Student: The target is a leucine-rich repeat-containing N-terminal plant-type domain-containing protein from Mesangiospermae.

Target sequence: MASLSSLNLSNNGFHSAIPVEIMNLSILRILDLHLNNFTGGLPPIFGDGLSLSWYSYIDLSYNMFVGRIDNFANLGNMESLETLVLSNNCLGGSIPEYLGKLRQLRTLKVAKNGFAGSIPSGVINLVRLREFDVSYNKLTGKIPSHTTPFPASSFKGNSGLCDSPLPPCETA

Starting minibinder: MKEPDFKNLTMEEIIEFFSKEGYTDLKKAAKEQLKEVKGMTPFTKEEQVLFFKIYMKQAFEEAKKEWERENQ

All structures and outcomes here are computed predictions rather than measurements.

Which binds more strongly, Q33N/M40F/E62K or the starting design?

Tutor: The starting design, our baseline, is predicted to bind far more strongly. Its Met40 rests against target Pro19 and Glu21, Glu62 meets target Leu4, and Gln33 grazes target Leu25. The variant cannot be placed reliably, so no single substitution can be blamed.

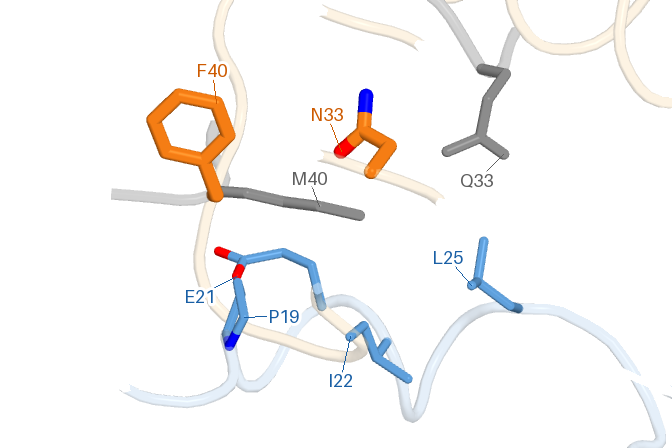
M40F and Q33N overlaid on the baseline pose near target Pro19, Glu21 and Leu25, with old side chains gray, new ones orange and target residues blue. Throughout, dashed lines are the polar contacts of just the one model drawn; the text goes by what most predictions agree on, which may be fewer bonds.

Student: Does I54Y hurt binding?

Tutor: No, predicted binding is essentially unchanged, and the baseline stays. Ile54, on the binder's third helix, lies against target Leu9 and Phe14. Tyrosine keeps Leu9 but trades Phe14 for packing and a hydrogen bond with target Asn12, apparently an even exchange.

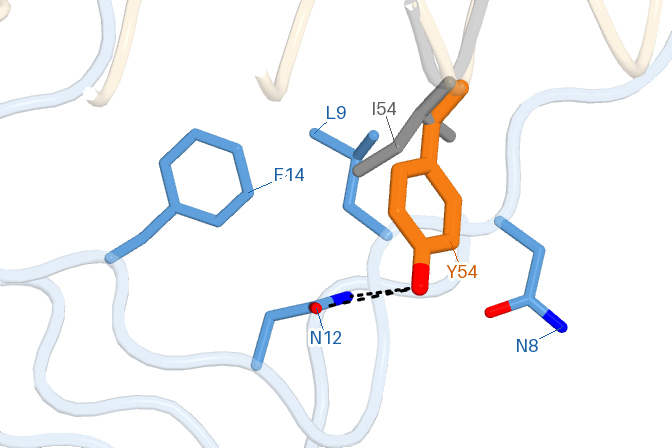
I54Y beside target Leu9, Asn12 and Phe14.

Student: What happens if we go with M40F alone?

Tutor: Little changes in the prediction, so Met40 stays. In this binder loop, phenylalanine keeps target Pro19 and Glu21 and also reaches Ile22. Either hydrophobic side chain seems acceptable, and M40F alone does not account for the first step's loss.

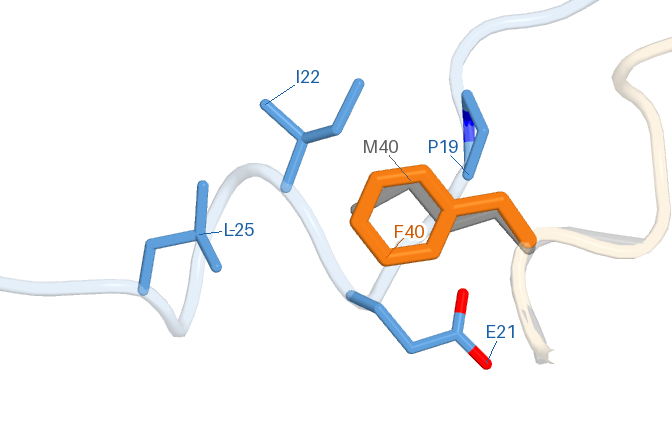
M40F near target Pro19, Glu21 and Ile22.

Student: How does E36Q/L50Y/E62F rank against the baseline?

Tutor: The baseline is predicted to be much stronger. Binder position 36, on the second helix, remains marginal, brushing target Leu25 instead of Glu21 and Asn24. Tyr50 keeps leucine's contact with target Phe14 and adds a hydrogen bond to Asn12, while Phe62 gives up target Leu4 and only skims Ser3. These contacts do not clearly explain so large a drop.

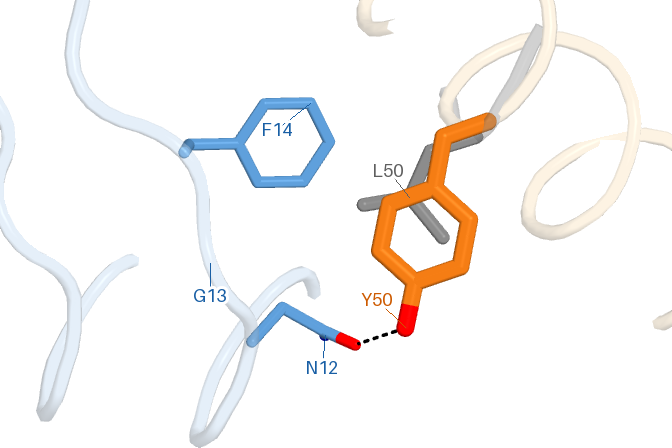
L50Y beside target Asn12, Gly13 and Phe14.

Student: Does E47A/I54E/E62K hurt binding?

Tutor: Yes, predicted binding suffers badly, and no dependable pose emerges. Alanine cannot reproduce the hydrogen bonds from binder Glu47 to target His15 and Ser16, and Glu54 puts a charge where isoleucine meets hydrophobic target Leu9 and Phe14. Either could be costly, but this step does not separate the substitutions.

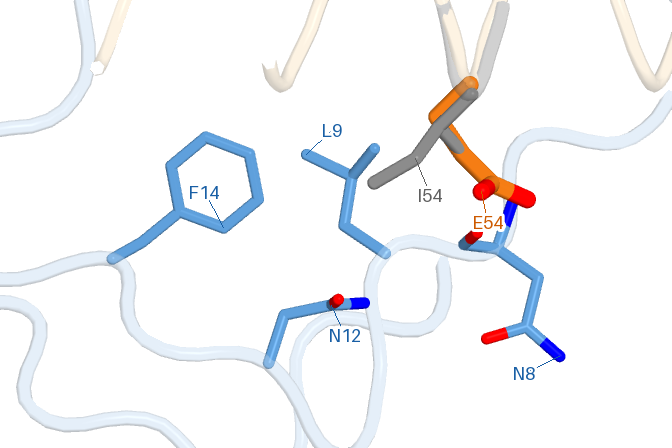
I54E overlaid on the baseline pose near target Leu9 and Phe14.

Student: What happens with I54F?

Tutor: Predicted binding gets much weaker. Like tyrosine, phenylalanine touches target Leu9 and Asn12 and loses Phe14, but it has no hydroxyl to bond with Asn12. That suggests the hydrogen bond compensates for a ring that otherwise fits less well than isoleucine.

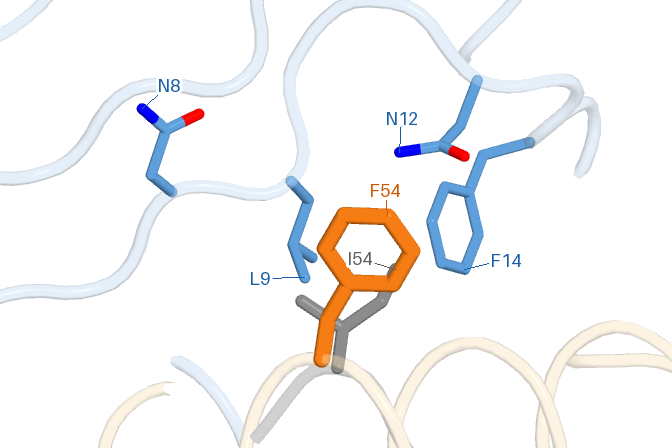
I54F beside target Leu9, Asn12 and Phe14.

Student: Which is stronger, F43M or the baseline?

Tutor: The baseline, by a wide predicted margin. Phe43 extends from the binder's loop to target Phe14, Pro19 and Phe38. The methionine variant has no trustworthy placement. A flexible chain, though hydrophobic, probably cannot replace a broad, rigid ring among those three rings.

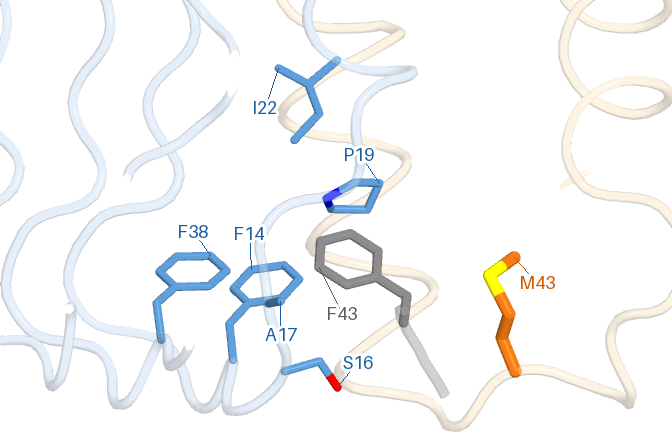
F43M overlaid on the baseline pose among target Phe14, Pro19 and Phe38.

Student: Does A29M/F51I/E62M hurt binding?

Tutor: Yes, it lowers predicted binding. Binder Met29 reaches target Met1 where alanine has no steady partner, and Met62 keeps target Leu4. On the third helix, Ile51 retains target Leu9, Phe14, Ile22 and Leu25 but loses phenylalanine's contact with Leu7. A less well filled patch is a plausible cause, though F51I is not isolated.

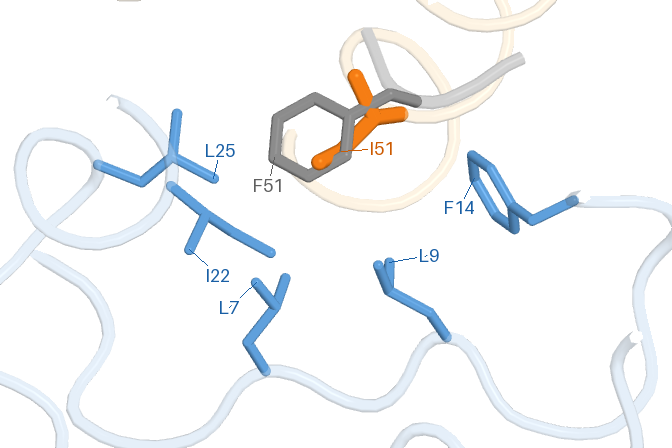
F51I among target Leu7, Leu9, Phe14, Ile22 and Leu25.

Student: What does E47D do to binding?

Tutor: It weakens it in the prediction. Glu47, on the binder's third helix, hydrogen-bonds to the backbone of target His15 and Ser16 and to the Ser16 side chain. Aspartate keeps only the packing against target Phe14. It has the same charge but is one carbon shorter, so reach appears to matter.

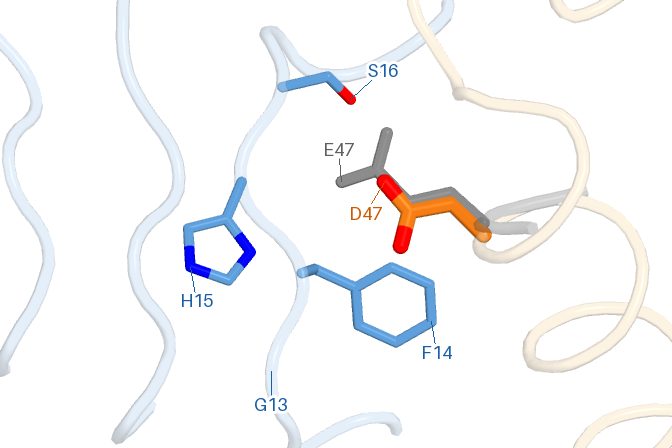
E47D beside target Phe14, His15 and Ser16.

Student: How does L50M rank against the baseline?

Tutor: They look equivalent in predicted strength, so Leu50 stays. Methionine preserves this third-helix contact with target Phe14 and adds Asn12, while binder Gln58 loses target Leu4. A similarly sized nonpolar side chain seems to do the same job.

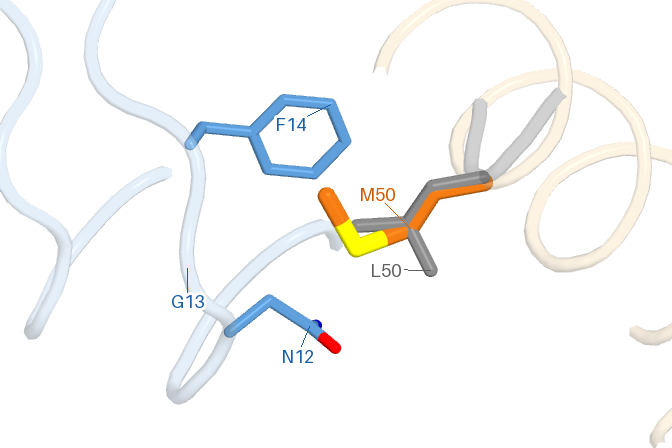
L50M near target Asn12 and Phe14.

Student: Does E36L/G39L/E62K hurt binding?

Tutor: No, it is predicted to help, and this variant becomes the baseline. On the binder's second helix, Glu36 and Gly39 hardly reach the target. Now Leu36 lies against target Glu21 and Leu25, and Leu39 against Glu21. Lys62 exchanges packing on target Leu4 for a hydrogen bond to the Ser3 backbone. Added nonpolar surface and less negative charge near target Glu21 may both contribute, but the credit belongs to the set.

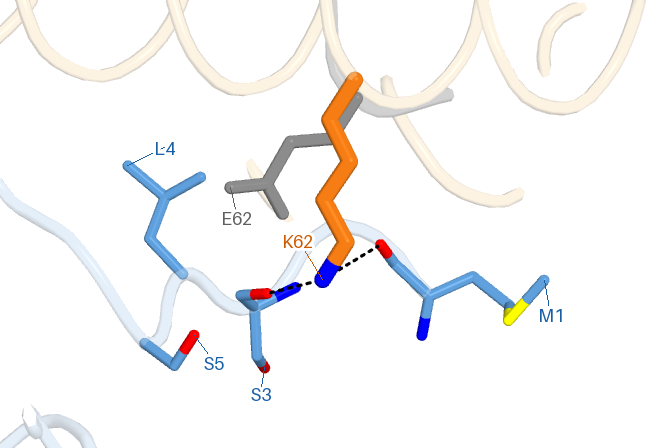
E62K near target Met1, Ser3 and Leu4.

Student: What happens if we add L36V/P42L/F51L?

Tutor: Predicted binding falls sharply, leaving the pose uncertain. In the baseline, Leu36 meets target Glu21 and Leu25, and Phe51 covers target Leu7, Leu9, Phe14 and Ile22. Pro42 sits against target Ala17 and Pro19, its backbone bonding to Ser16. Shrinking two side chains while loosening the loop could undermine all three sites.

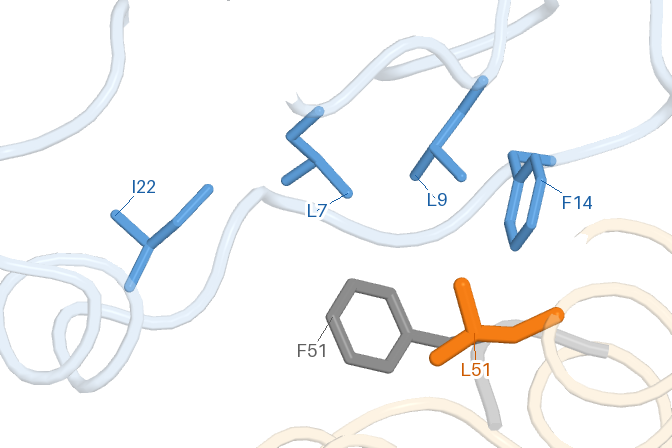
F51L among target Leu7, Leu9, Phe14 and Ile22.

Student: Which binds more strongly, A29E or the baseline?

Tutor: The variant appears stronger in the prediction and becomes the baseline. Ala29, on the binder's second helix, only brushes target Ala2. Glutamate packs against Ala2 and Ser3 and hydrogen-bonds to Ser3, whose hydroxyl is a natural partner for a carboxylate. Binder Asp25 and Tyr55 also gain bonds to the backbone of target Met1 and Leu4, respectively, suggesting a better hold on this end of the chain.

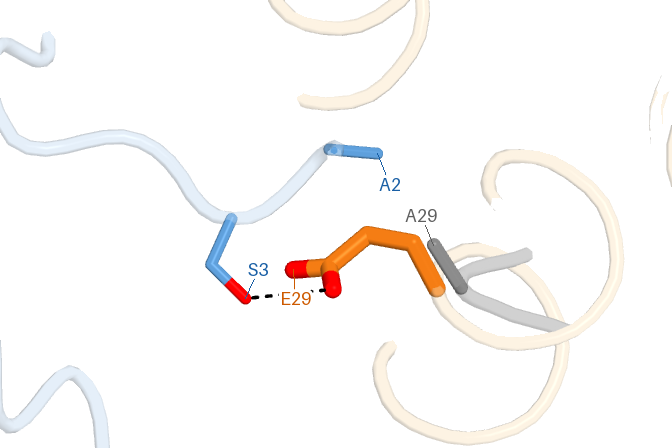
A29E beside target Ala2 and Ser3.

Student: Does L26E/L39E/F51V hurt binding?

Tutor: Yes, the predicted loss is large. Binder Glu26 loses leucine's contact with target Ala2, Glu39 scarcely reaches the like-charged target Glu21, and Val51 keeps target Leu9 and Phe14 but loses Leu7 and Ile22. Reduced packing and charge repulsion are likely causes, in unknown proportions.

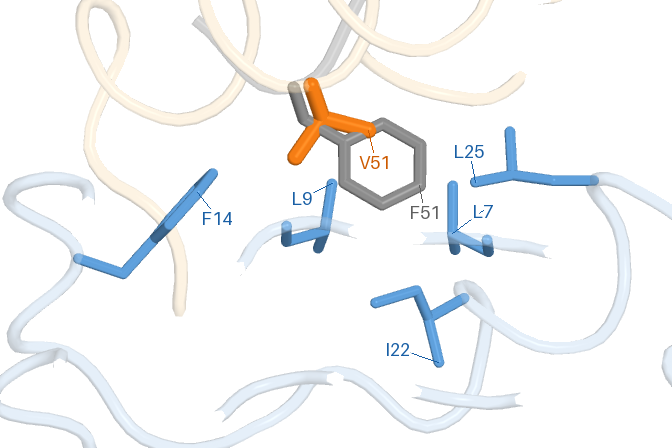
F51V among target Leu7, Leu9, Phe14 and Ile22.

Student: What happens with E29H?

Tutor: Computed binding gets weaker. Histidine still touches target Ala2 but loses both the packing and the hydrogen bond with Ser3. Bonds from binder Asp25, Tyr55 and Lys62 to the target backbone also disappear. The ring may be unable to match glutamate's bonding geometry.

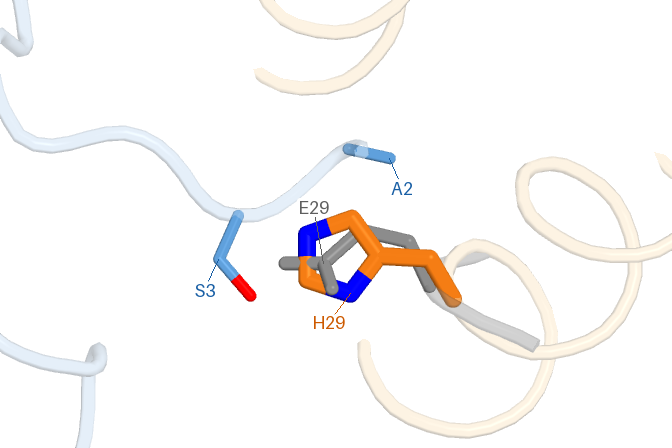
E29H beside target Ala2 and Ser3.

Student: How does F51H rank against the baseline?

Tutor: The baseline is predicted to bind far more strongly. Binder Phe51 nestles among target Leu7, Leu9, Phe14 and Ile22, whereas the histidine variant settles into no reliable pose. Histidine is also a flat ring, but smaller and polar, and its nitrogens probably find no bonding partners in this greasy patch.

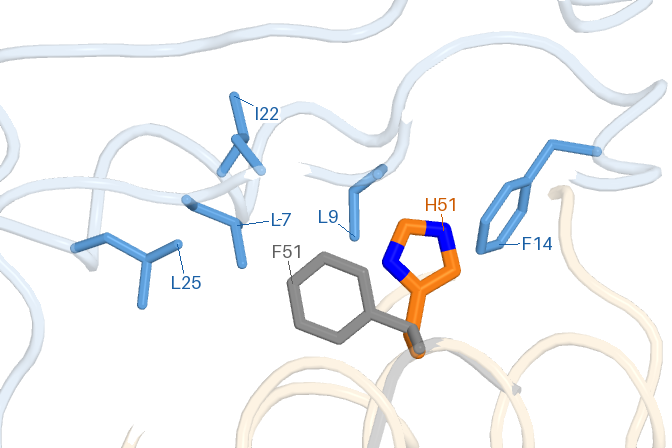
F51H overlaid on the baseline pose among target Leu7, Leu9, Phe14 and Ile22.

Student: Does Q33L hurt binding?

Tutor: No, predicted binding is about the same, so Gln33 stays. This second-helix residue only grazes target Leu25, and leucine finds no steady partner. The same backbone bonds vanish as with E29H, while binder Glu29 gains one to the target Ser3 backbone. That hints that holding Ser3 matters more than those other bonds.

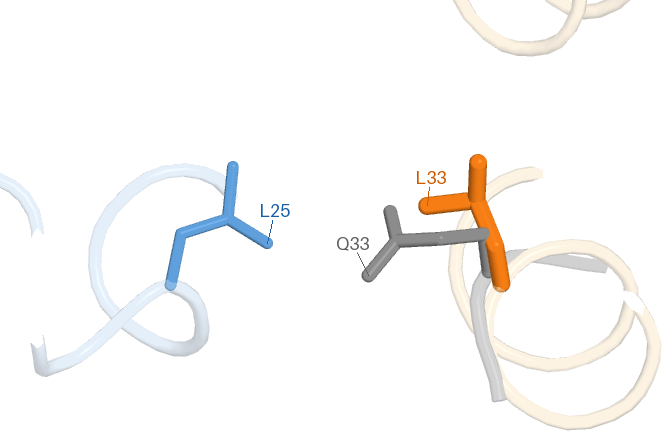
Q33L near target Leu25.

Student: What happens if we go with E29R?

Tutor: Predicted binding gets much weaker. Arginine only skims target Met1, Ala2 and Ser3, and glutamate's hydrogen bond to Ser3 is gone. Binder Leu36, Tyr55 and Gln58 also lose packing against target Asn24, Leu7 and Leu4, respectively. A long, positive side chain may fit poorly here, and could be repelled by the target's nearby amino terminus.

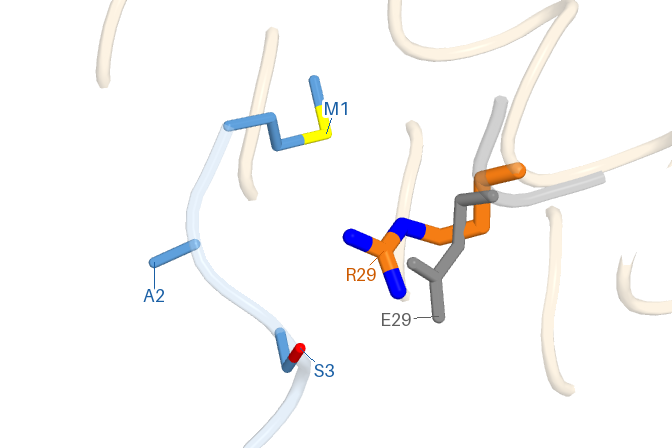
E29R beside target Met1, Ala2 and Ser3.

Student: Which design is best overall?

Tutor: The one carrying A29E/E36L/G39L/E62K. It is predicted to bind far more strongly than the starting design, and its interface is modelled with confidence.

Final minibinder: MKEPDFKNLTMEEIIEFFSKEGYTDLKKEAKEQLKLVKLMTPFTKEEQVLFFKIYMKQAFEKAKKEWERENQ

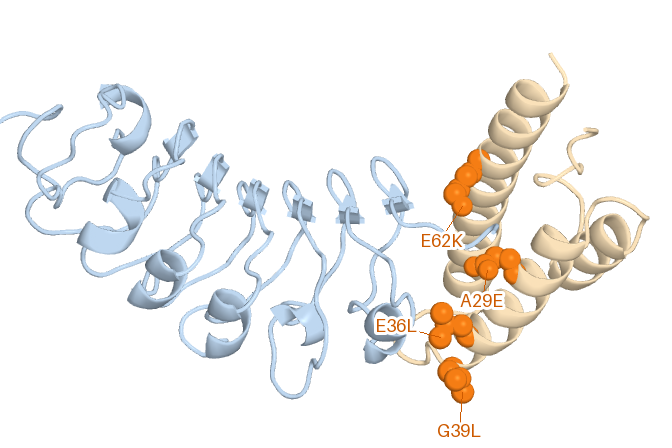
The whole final complex, with the target pale blue, the binder pale orange and the A29E/E36L/G39L/E62K side chains as orange spheres.

Student: So what does this target want from a binder?

Tutor: The predictions favor large nonpolar rings on the hydrophobic surface around target Phe14, supplied by binder Phe43 and Phe51. Methionine at 43 or histidine at 51 is very costly alone, and every variant with a smaller aliphatic residue at 51 also loses, though always alongside other substitutions. Nearby, binder position 54 takes isoleucine or tyrosine but not phenylalanine, 50 takes leucine or methionine, and 40 takes methionine or phenylalanine.

Around that core, they favor two binder glutamates that reach hydrogen-bond partners: Glu47 for target His15 and Ser16, and Glu29 for target Ser3. They argue against shortening 47 to aspartate, or putting histidine or arginine at 29. Finally, they favor binder leucines at 36 and 39, facing target Glu21, together with Lys62 near the start of the target chain, a gain seen only for the three combined.